# Fitting a nanobody to an excisionase family protein

A lone tyrosine stands out in the patch of surface we are about to explore, the only aromatic residue among aliphatic, polar and charged neighbours. It belongs to our target, an excisionase family DNA binding protein from Pseudonocardiaceae.

Target sequence: MSLEVLNNSIRDDRVEPEDEPCRTDLPRPIVLTVKEACQVLRISRWTLYDLIRARAIETITIGRSRRIPVSSVSKYIERRLAEDLQ

The binder is a 126-residue nanobody, whose framework carries the loops CDR1, CDR2 and CDR3.

Starting sequence: EVQLVESGGGLVQPGGSLRLSCAASGRTSSEWLMAWFRQAPGQEREFVAGIIWELDIELYADSVRGRFTNSRDNSKNTLYLQMNSLRAEDTAVYYCAAFLSFPKGKKPLEFYEMYWGQGTLVTVSS

Folding the sequences together gives this model.
Amino acid sequence: MSLEVLNNSIRDDRVEPEDEPCRTDLPRPIVLTVKEACQVLRISRWTLYDLIRARAIETITIGRSRRIPVSSVSKYIERRLAEDLQ
Amino acid sequence: EVQLVESGGGLVQPGGSLRLSCAASGRTSSEWLMAWFRQAPGQEREFVAGIIWELDIELYADSVRGRFTNSRDNSKNTLYLQMNSLRAEDTAVYYCAAFLSFPKGKKPLEFYEMYWGQGTLVTVSS
């Protein structure tokens, strides 16, 4: 799976275009599919939808597809780390 | 067992830059998240930035977004944090952490092992 999420400015040391790994210069995706979000959070689709229903993770709809912004995932992880690891 | 060693801390003036390094050794195939945390005197340890290793997805706390950049070198098993436009409030001990999680669980963010480095001091002062 080639999912890339890039929220950084144009300037950074990881942006370097190459054919087989054109990941360093390309903007990373800023949204995830449901499947990708489940992989990132290491949860089932059922659990992800529970979090969405509880408004713990914000989502958007593009066409017929639900998408999960990386910023929403980041805020959720940050919040959980602050609660669980402090 | 994962071992993490931070380096690159030091004294820098406001507006300056530093690059922190976190060298990982031991088992890293189960790492889910590698991240930087920081703790200023009298404060709780707070998340700064991280990478979901398997998907190369970068995470940033709002306080550092746009100023700090994660990167990694897979051949050296090393996580970097490039810190630009440093401010006095960035002064803290910075810790590298690795979080190992079950591949799939019912409860989000279930970590079965957590590893921390010793910390590297960053001081931003004129």
């Amino acid at each position: 799976m080639s999912l890339e999420v890039l929220n950084n400015s144009i300037r950074d040391d990881r942006v370097e275009p190459e054919d087989e790994p054109c990941r360093t210069d390309l903007p990373r995706p800023i949204v995830l599919t449901v499947k990708e979000a489940c992989q990132v959070l290491r949860i089932s689709r059922w659990t992800l939808y529970d979090l969405i229903r509880a408004r713990a993770i914000e989502t958007i709809t593009i066409g017929r597809s639900r998408r999960i912004p990386v910023s929403s995932v980041s805020k959720y992880i940050e919040r959980r780390l602050a609660e669980d690891l402090q | 067992e994962v071992q993490l060693v931070e380096s690159g801390g030091g004294l820098v003036q406001p507006g300056g830059s530093l690059r922190l390094s976190c060298a990982a050794s031991g088992r890293t195939s189960s790492e889910w998240l590698m991240a930087w945390f920081r703790q200023a005197p009298g404060q709780e340890r707070e998340f700064v930035a991280g990478i979901i290793w398997e998907l190369d997805i970068e995470l940033y706390a709002d306080s550092v977004r746009g100023r700090f950049t994660n990167s990694r070198d897979n051949s050296k098993n090393t996580l970097y944090l490039q810190m630009n436009s440093l401010r006095a409030e960035d002064t803290a001990v910075y810790y590298c952490a690795a979080f190992l999680s079950f591949p799939k669980g019912k409860k989000p963010l279930e970590f079965y092992e957590m590893y921390w480095g010793q910390g590297t001091l960053v001081t931003v002062s004129s």

Every structure and outcome here comes from prediction, and none from measurement. Residues are numbered sequentially along each chain, without an antibody numbering scheme.

A script makes each variant by replacing binder residues in the best design so far, the incumbent. The first incumbent is the starting design, which cannot be placed reliably on the target.

## Variant 1

Carrying Ile52 to Phe in CDR2, with Phe99 to Glu and Pro108 to Glu in CDR3, the nanobody is predicted to bind worse than the incumbent. CDR2 gains bulk and CDR3 trades nonpolar rings for negative charges. Neither design has a dependable pose, so contacts cannot explain the decline. The starting design stays.

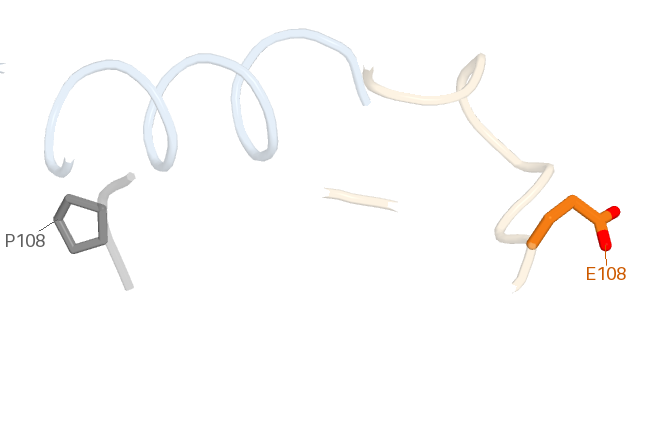
Pro108 to Glu, with the old binder laid onto the new pose, the old side chain gray and the new orange; target residues, blue elsewhere, are too distant to draw. Dashes in these pictures mark polar contacts in a single prediction; the discussion ignores those that don't recur across predictions.

## Variant 2

Judged against the incumbent, the variant with Leu59 to Asp in CDR2, plus Gly105 to Tyr and Phe111 to Val in CDR3, has a looser predicted hold. Positions 59 and 111 give up hydrophobic surface while 105 gains a ring, but what they face is uncertain. None is kept.

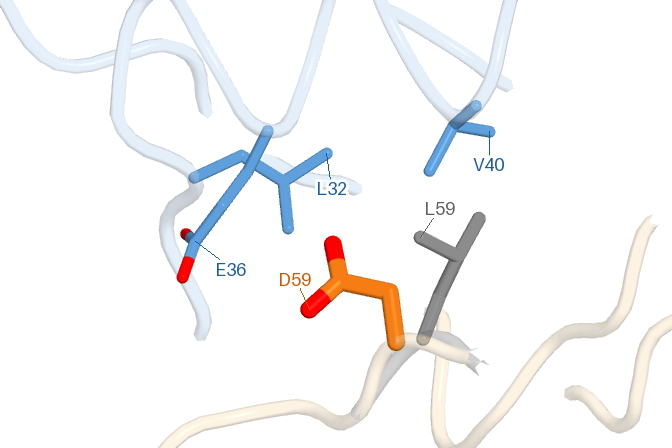
Leu59 to Asp near target Leu32, Glu36 and Val40, with the old binder laid onto the new pose.

## Variant 3

With Glu58 to Tyr in CDR2, and Phe102 to Trp and Met114 to Tyr in CDR3, modelled binding holds roughly steady. Large aromatic side chains often anchor antibody interfaces, yet these leave the nanobody's placement unresolved. The incumbent remains.

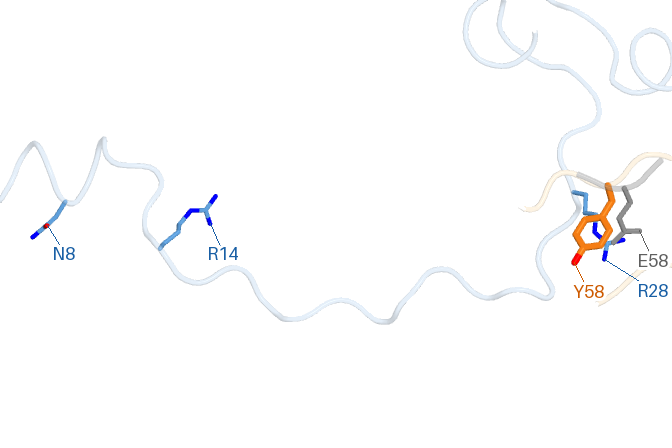
Glu58 to Tyr, with target Asn8, Arg14 and Arg28.

## Variant 4

The binder bearing Leu59 to Lys in CDR2 and Phe102 to His in CDR3 is expected to stick less well than the incumbent. Both replacements make hydrophobic positions more polar, though without a trustworthy pose the cause stays open. Both are dropped.

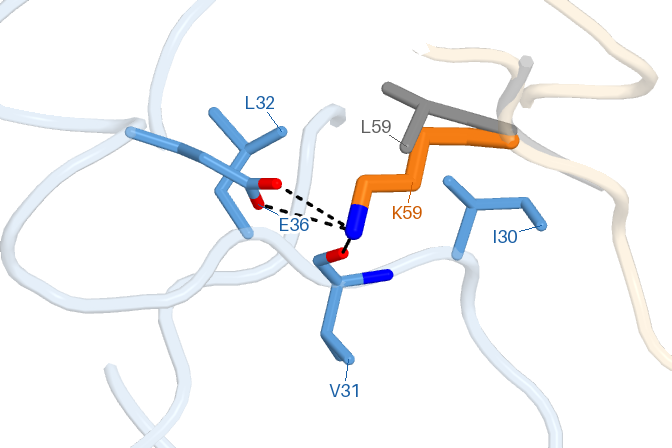
Leu59 to Lys near target Ile30, Val31, Leu32 and Glu36, with the old binder laid onto the new pose.

## Variant 5

For Ser30 to Gln in CDR1, with Ser101 to Leu and Lys104 to Gly in CDR3, the prediction is improved binding. This becomes the incumbent, and it brings a credible pose.

Gln30 and Leu101 both make backbone hydrogen bonds to Arg42 in a target loop, and Leu101 also rests against that residue. Arginine has a hydrocarbon stalk beneath its charged tip, which may suit a leucine neighbour. Gly104 makes no lasting contact. Since the replacements arrive together, none can claim the gain alone.

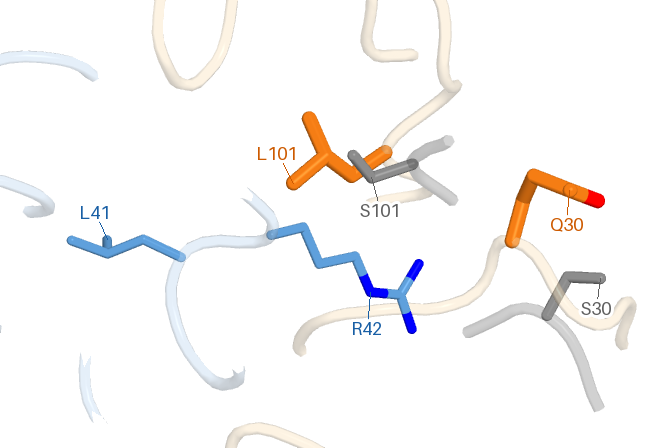
Ser101 to Leu and Ser30 to Gln, with target Leu41 and Arg42.

## Variant 6

Carrying Trp32 to Asp in CDR1 and Asp56 to Arg in CDR2, the nanobody is predicted to bind worse, and the incumbent stays.

Trp32 lies against target Arg42 and Ile77 and hydrogen bonds to the backbone of target Val40, while Asp56 makes a backbone hydrogen bond to target Arg28. Once they are replaced, the pose becomes unreliable. Aspartate probably cannot fill the tryptophan's space, and the new arginine may be repelled by the target's.

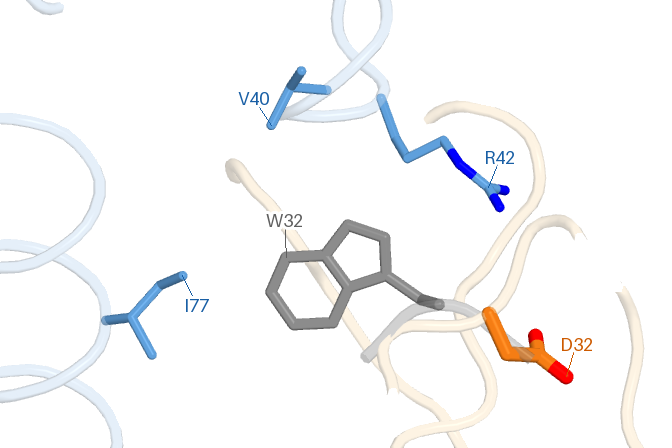
Trp32 to Asp, with target Val40, Arg42 and Ile77.

## Variant 7

With Ile52 to Val in CDR2 and Glu110 to Arg in CDR3, the computed hold is neither firmer nor looser, so neither is adopted.

Ile52 presses on target Val40, whereas the shorter valine only grazes Val40 and Ile77. Position 110 has no steady partner with either charge. Elsewhere, gains and losses may cancel: binder Leu33 gains target Leu81 and binder Leu109 gains target Tyr76 and Ile77, but binder Pro108 leaves target Ile43 and binder Tyr112 leaves target Asp84.

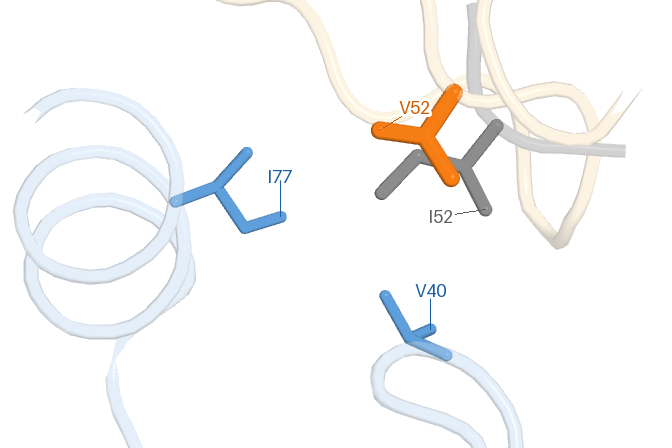
Ile52 to Val, with target Val40 and Ile77.

## Variant 8

The binder bearing Phe99 to Tyr and Leu101 to Ile, both in CDR3, is expected to stick worse and is set aside.

In the incumbent, Phe99 meets target Leu81 and Leu101 engages target Arg42. The variant has no clear placement. Even conservative replacements can matter: a hydroxyl may be unwelcome beside the target's leucine, or isoleucine's branch near the backbone may disturb the hydrogen bond to its arginine.

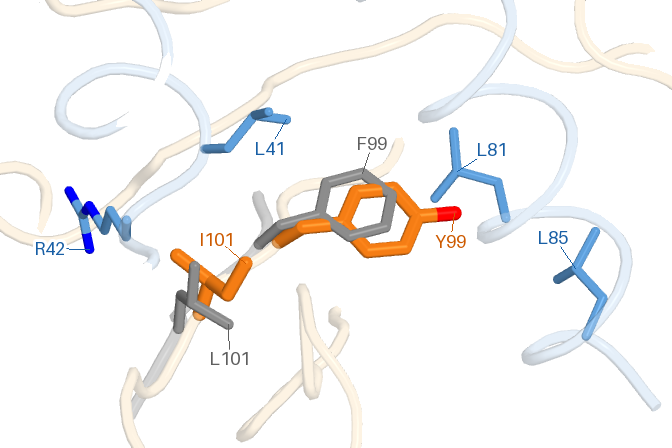
Leu101 to Ile and Phe99 to Tyr, with target Leu41, Arg42, Leu81 and Leu85.

## Variant 9

For Leu109 to Tyr and Tyr112 to Phe in CDR3, the prediction is weakened binding, and the incumbent stands.

Leu109 sits against target Arg80 and makes a backbone hydrogen bond to it. Tyr112 touches and hydrogen bonds to target Asp84, a helical turn away. Phenylalanine lacks the hydroxyl for that bond, and tyrosine at 109 may be too bulky, but the new pose is too uncertain to tell.

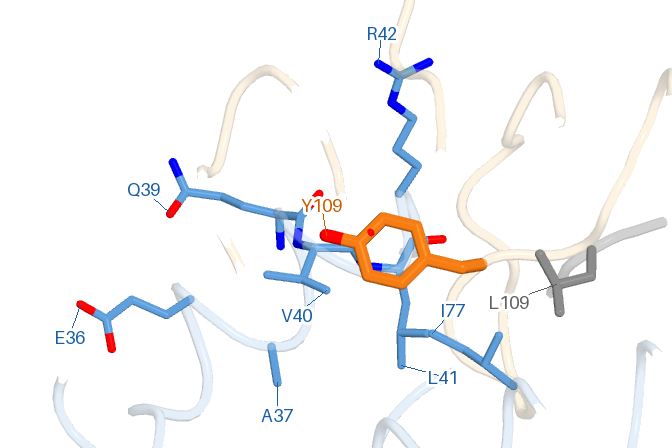
Leu109 to Tyr, laid onto the earlier design's pose, near target Val40, Leu41, Arg42 and Ile77.

## Variant 10

Carrying Leu109 to Phe and Tyr112 to Gln, the nanobody binds worse in the prediction and is not kept. The same contacts with target Arg80 and Asp84 are at stake, and again no reliable pose emerges. Both this variant and the previous one pair a ring at 109 with the loss of Tyr112, so either change could be responsible.

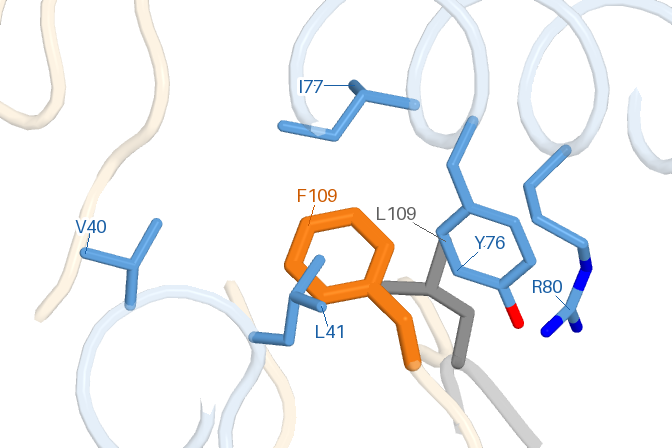
Leu109 to Phe, with target Leu41, Tyr76, Ile77 and Arg80.

## Variant 11

Judged against the incumbent, the variant with Ile52 to Phe in CDR2, plus Pro108 to Tyr and Glu110 to Gln in CDR3, has a looser modelled hold and is discarded.

Pro108 nestles among target Ile43, Thr47, Leu51 and Tyr76, with a backbone hydrogen bond to target Arg80. Ile52 meets target Val40, while Glu110 has no regular partner. Larger rings may crowd the packed positions, although the variant cannot be placed with confidence.

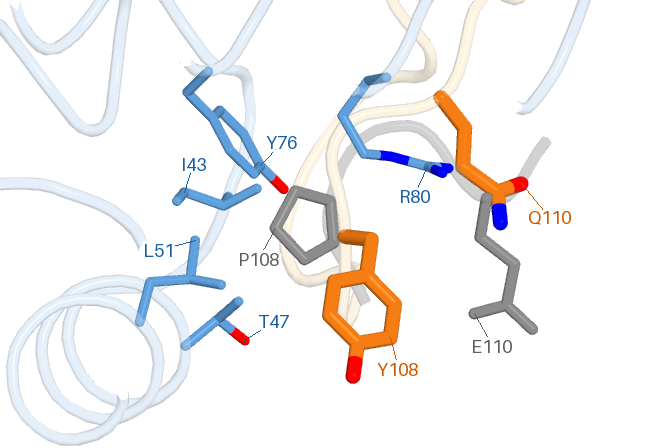
Pro108 to Tyr and Glu110 to Gln, with target Ile43, Thr47, Leu51, Tyr76 and Arg80.

## Variant 12

The binder bearing Ile52 to Val and Leu55 to Gly, both in CDR2, is predicted to stick better and becomes the incumbent.

Both positions actually lose contact. Val52 only brushes target Val40 and Ile77, and Gly55 gives up the leucine's packing against target Glu36 and Val40. Elsewhere, binder Leu33, Asp56 and Ile57 gain packing against target Leu81, Arg28 and Ser74, respectively, while some framework contacts and Leu101's hydrogen bond disappear.

A trimmer CDR2 may let its neighbours settle. Val52 also appears in the neutral variant 7, which hints at a role for Gly55 without isolating it.

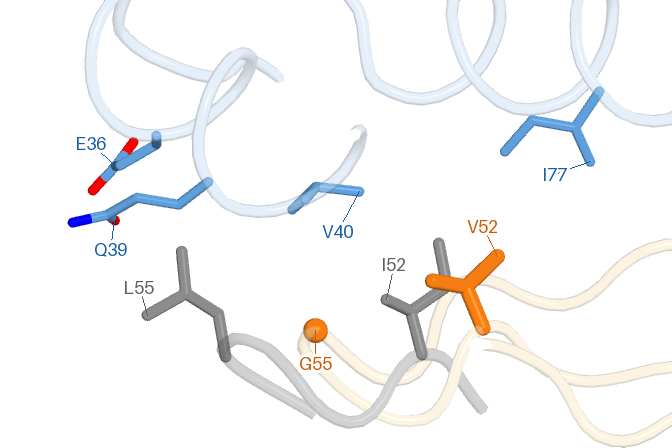
Leu55 to Gly and Ile52 to Val, with target Glu36, Gln39, Val40 and Ile77.

## Variant 13

With Leu109 to Ile and Met114 to Val in CDR3, modelled binding drops sharply, and the incumbent stays.

Ile109 keeps the leucine's contact with target Arg80 and adds Ile77. Position 114 has no steady contact before or after, and binder Phe37 gains target Leu85. These contacts do not explain so large a loss.

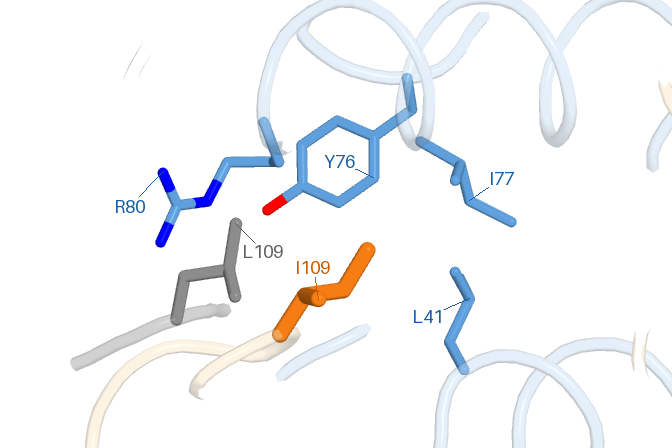
Leu109 to Ile, with target Leu41, Tyr76, Ile77 and Arg80.

## Variant 14

The binder bearing Asp56 to Gln and Leu59 to Phe in CDR2 is expected to stick far worse and is dropped.

Asp56 forms a salt bridge with target Arg28, while neutral glutamine merely skims target Leu3. Leu59 lies along target Ser74, Ile77 and Glu78, and phenylalanine trades Glu78 for Val73. The pose shifts, and despite new contacts elsewhere, binder Trp32 loses target Val40, Arg42 and Ile77. The missing charge, the added bulk or both could be to blame.

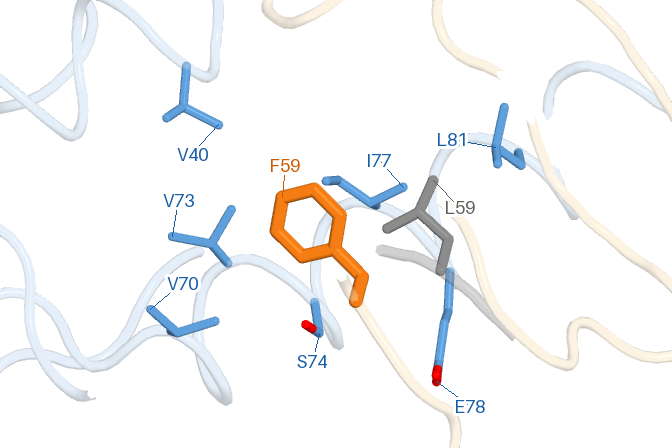
Leu59 to Phe, with target Val73, Ser74, Ile77 and Glu78.

## Variant 15

For Ile57 to Val and Leu59 to Tyr in CDR2, with Leu109 to Ile in CDR3, the prediction is greatly weakened binding. None is carried forward.

In the incumbent, Ile57 spans target Val40, Val70 and Ser74, Leu59 lies along the helix bearing target Ile77, and Leu109 meets target Arg80. The variant has no dependable pose. Shrinking one CDR2 side chain while enlarging its neighbour may spoil their joint fit.

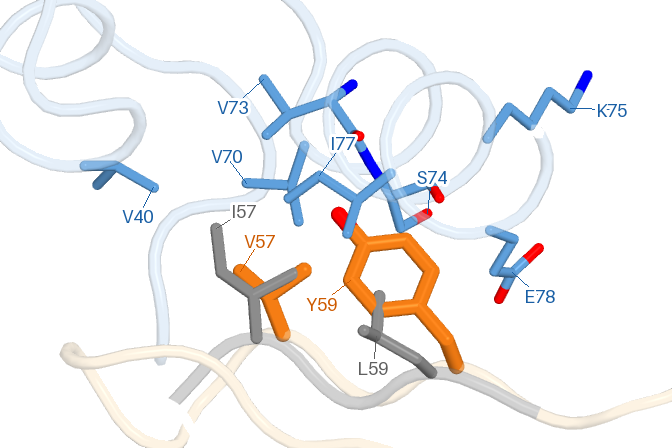
Leu59 to Tyr and Ile57 to Val, laid onto the earlier design's pose, near target Val40, Val70, Ser74 and Ile77.

## Variant 16

Carrying Ile57 to Ser and Leu59 to Phe, the nanobody is predicted to bind far worse, leaving the incumbent in place.

Small, polar serine is unlikely to reproduce isoleucine's packing against the target's valines, and the placement again becomes uncertain. Every variant with a ring at 59 has fared much worse. That suggests a poor fit against the helix, though each also carries other replacements.

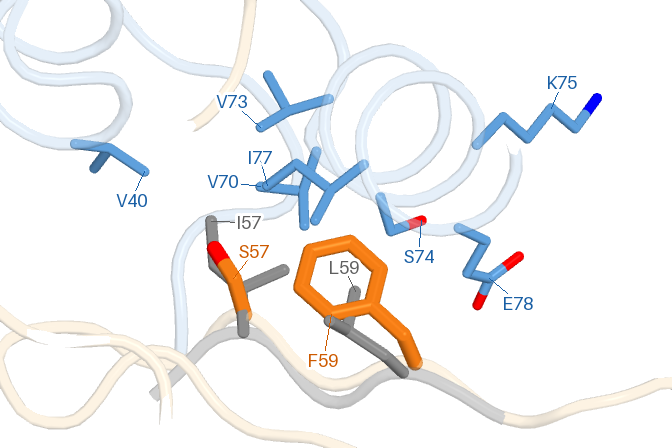
Leu59 to Phe and Ile57 to Ser, laid onto the earlier design's pose, near target Val40, Val70, Ser74 and Ile77.

## Variant 17

Judged against the incumbent, the variant with Glu58 to Trp in CDR2 and Leu109 to Lys in CDR3 has a looser computed hold and is not kept.

Position 58 only grazes target Ser74 and Glu78 with either side chain. Lys109 loses the leucine's contact with target Arg80, perhaps through charge repulsion. Nearby, binder Lys106 and Pro108 lose backbone hydrogen bonds to target Thr47 and Arg80, respectively, and the proline parts from target Leu51.

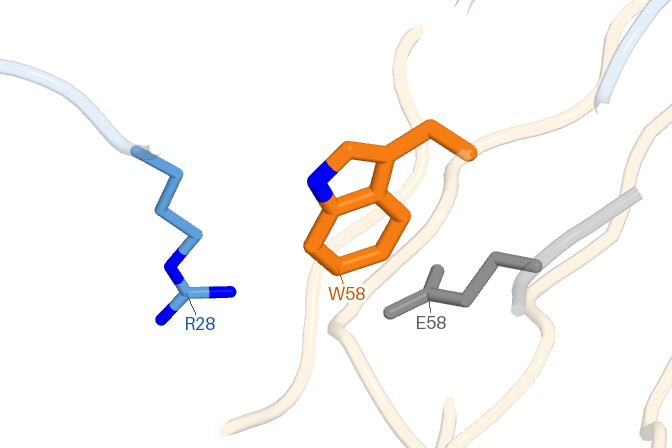
Glu58 to Trp, with target Arg28.

## Variant 18

With Phe102 to Gly and Pro108 to Gly in CDR3, modelled binding rises, giving a new incumbent.

Phe102 has no steady partner, and its successor lightly touches target Arg42. Gly108 only skims the target's Ile43, Thr47, Leu51 and Tyr76, giving up the proline's packing and hydrogen bond. Binder Trp32 loses its contacts too, but binder Glu31, Phe37 and Phe47 gain target Arg42, Leu85 and Glu78, respectively.

Glycine's flexibility may let the loop reseat. Consistent with that, binder Leu109 now reaches target Leu41, Tyr76 and Ile77 as well as Arg80.

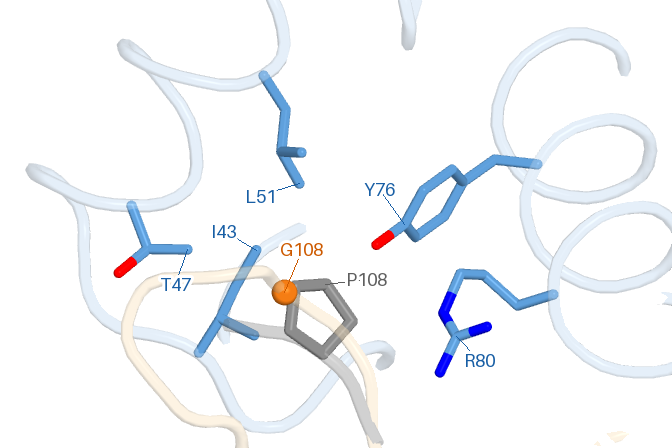
Pro108 to Gly, with target Ile43, Thr47, Leu51, Tyr76 and Arg80.

## Variant 19

The binder bearing Pro103 to Glu and Leu109 to Ile in CDR3 is predicted to stick better, and both replacements are kept.

Pro103 leans on target Arg42. In a shifted pose, Glu103 lies against target Ile43 and Thr47 and hydrogen bonds to target Ser44, including its backbone, and Thr47. A carboxylate suits such hydroxyl and backbone donors. Ile109 retains the leucine's contacts except target Ile77, and binder Val52 closes onto target Val40.

The new hydrogen bonds are a plausible source of the gain, but neither replacement is tested alone. Ile109 also appears in the much poorer variants 13 and 15, so its surroundings probably matter.

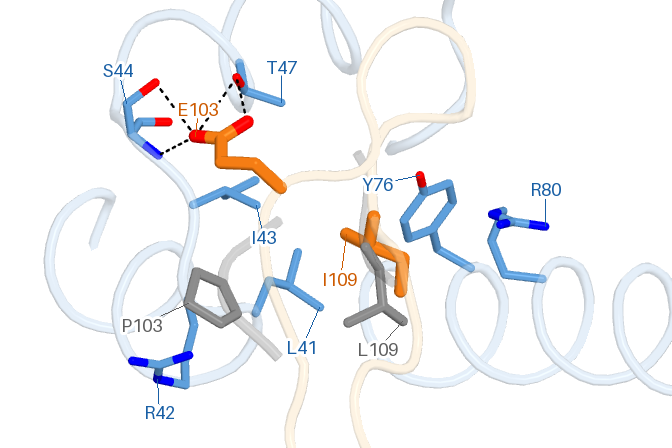
Leu109 to Ile and Pro103 to Glu, with target Leu41, Ile43, Ser44, Thr47, Tyr76 and Arg80.

## What this target wants

Variant 19 is the best design overall, with a confidently modelled interface and far better predicted binding than the start. It carries Gln30, Val52, Gly55, Leu101, Gly102, Glu103, Gly104, Gly108 and Ile109.

Final sequence: EVQLVESGGGLVQPGGSLRLSCAASGRTSQEWLMAWFRQAPGQEREFVAGIVWEGDIELYADSVRGRFTNSRDNSKNTLYLQMNSLRAEDTAVYYCAAFLLGEGGKKGIEFYEMYWGQGTLVTVSS

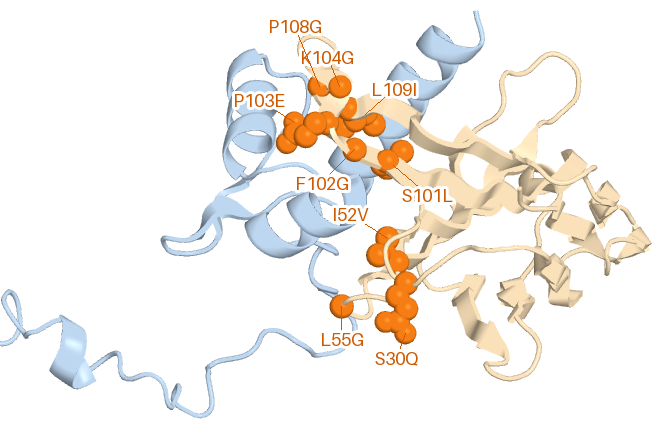
The final complex, with the target pale blue, the binder pale orange and side chains that differ from the start as orange spheres.

The predictions favor hydrophobic cover for the target's helices. Binder Ile109 meets target Leu41, Tyr76 and Arg80, and binder Phe111 spans target Ile77, Arg80, Leu81 and Asp84. Binder Phe37, Met114 and Trp116 gather around target Leu81, while framework Phe47 covers target Ser74 and Glu78. In CDR2, aliphatic Val52, Ile57 and Leu59 surround target Val40.

They also favor well-placed polar partners. Binder Glu103 accepts hydrogen bonds from target Ser44 and Thr47. Binder Glu110 forms a salt bridge with target Arg80, and the backbone at binder positions 107 and 109 bonds to target Tyr76 and Arg80. Target Arg42 is flanked by binder Glu31, Leu100 and Leu101, the last adding a backbone hydrogen bond.

Because replacements always come in groups, the cautions are inferences. The predictions lean against aromatic rings at binder positions 52, 59, 108 and 109, a smaller side chain at 57, and charge at 59 or 109. They favor keeping medium-sized aliphatic side chains at the packed positions 52, 57, 59 and 109, with glycine at 55, 102, 104 and 108, where it may give the loops room to fit.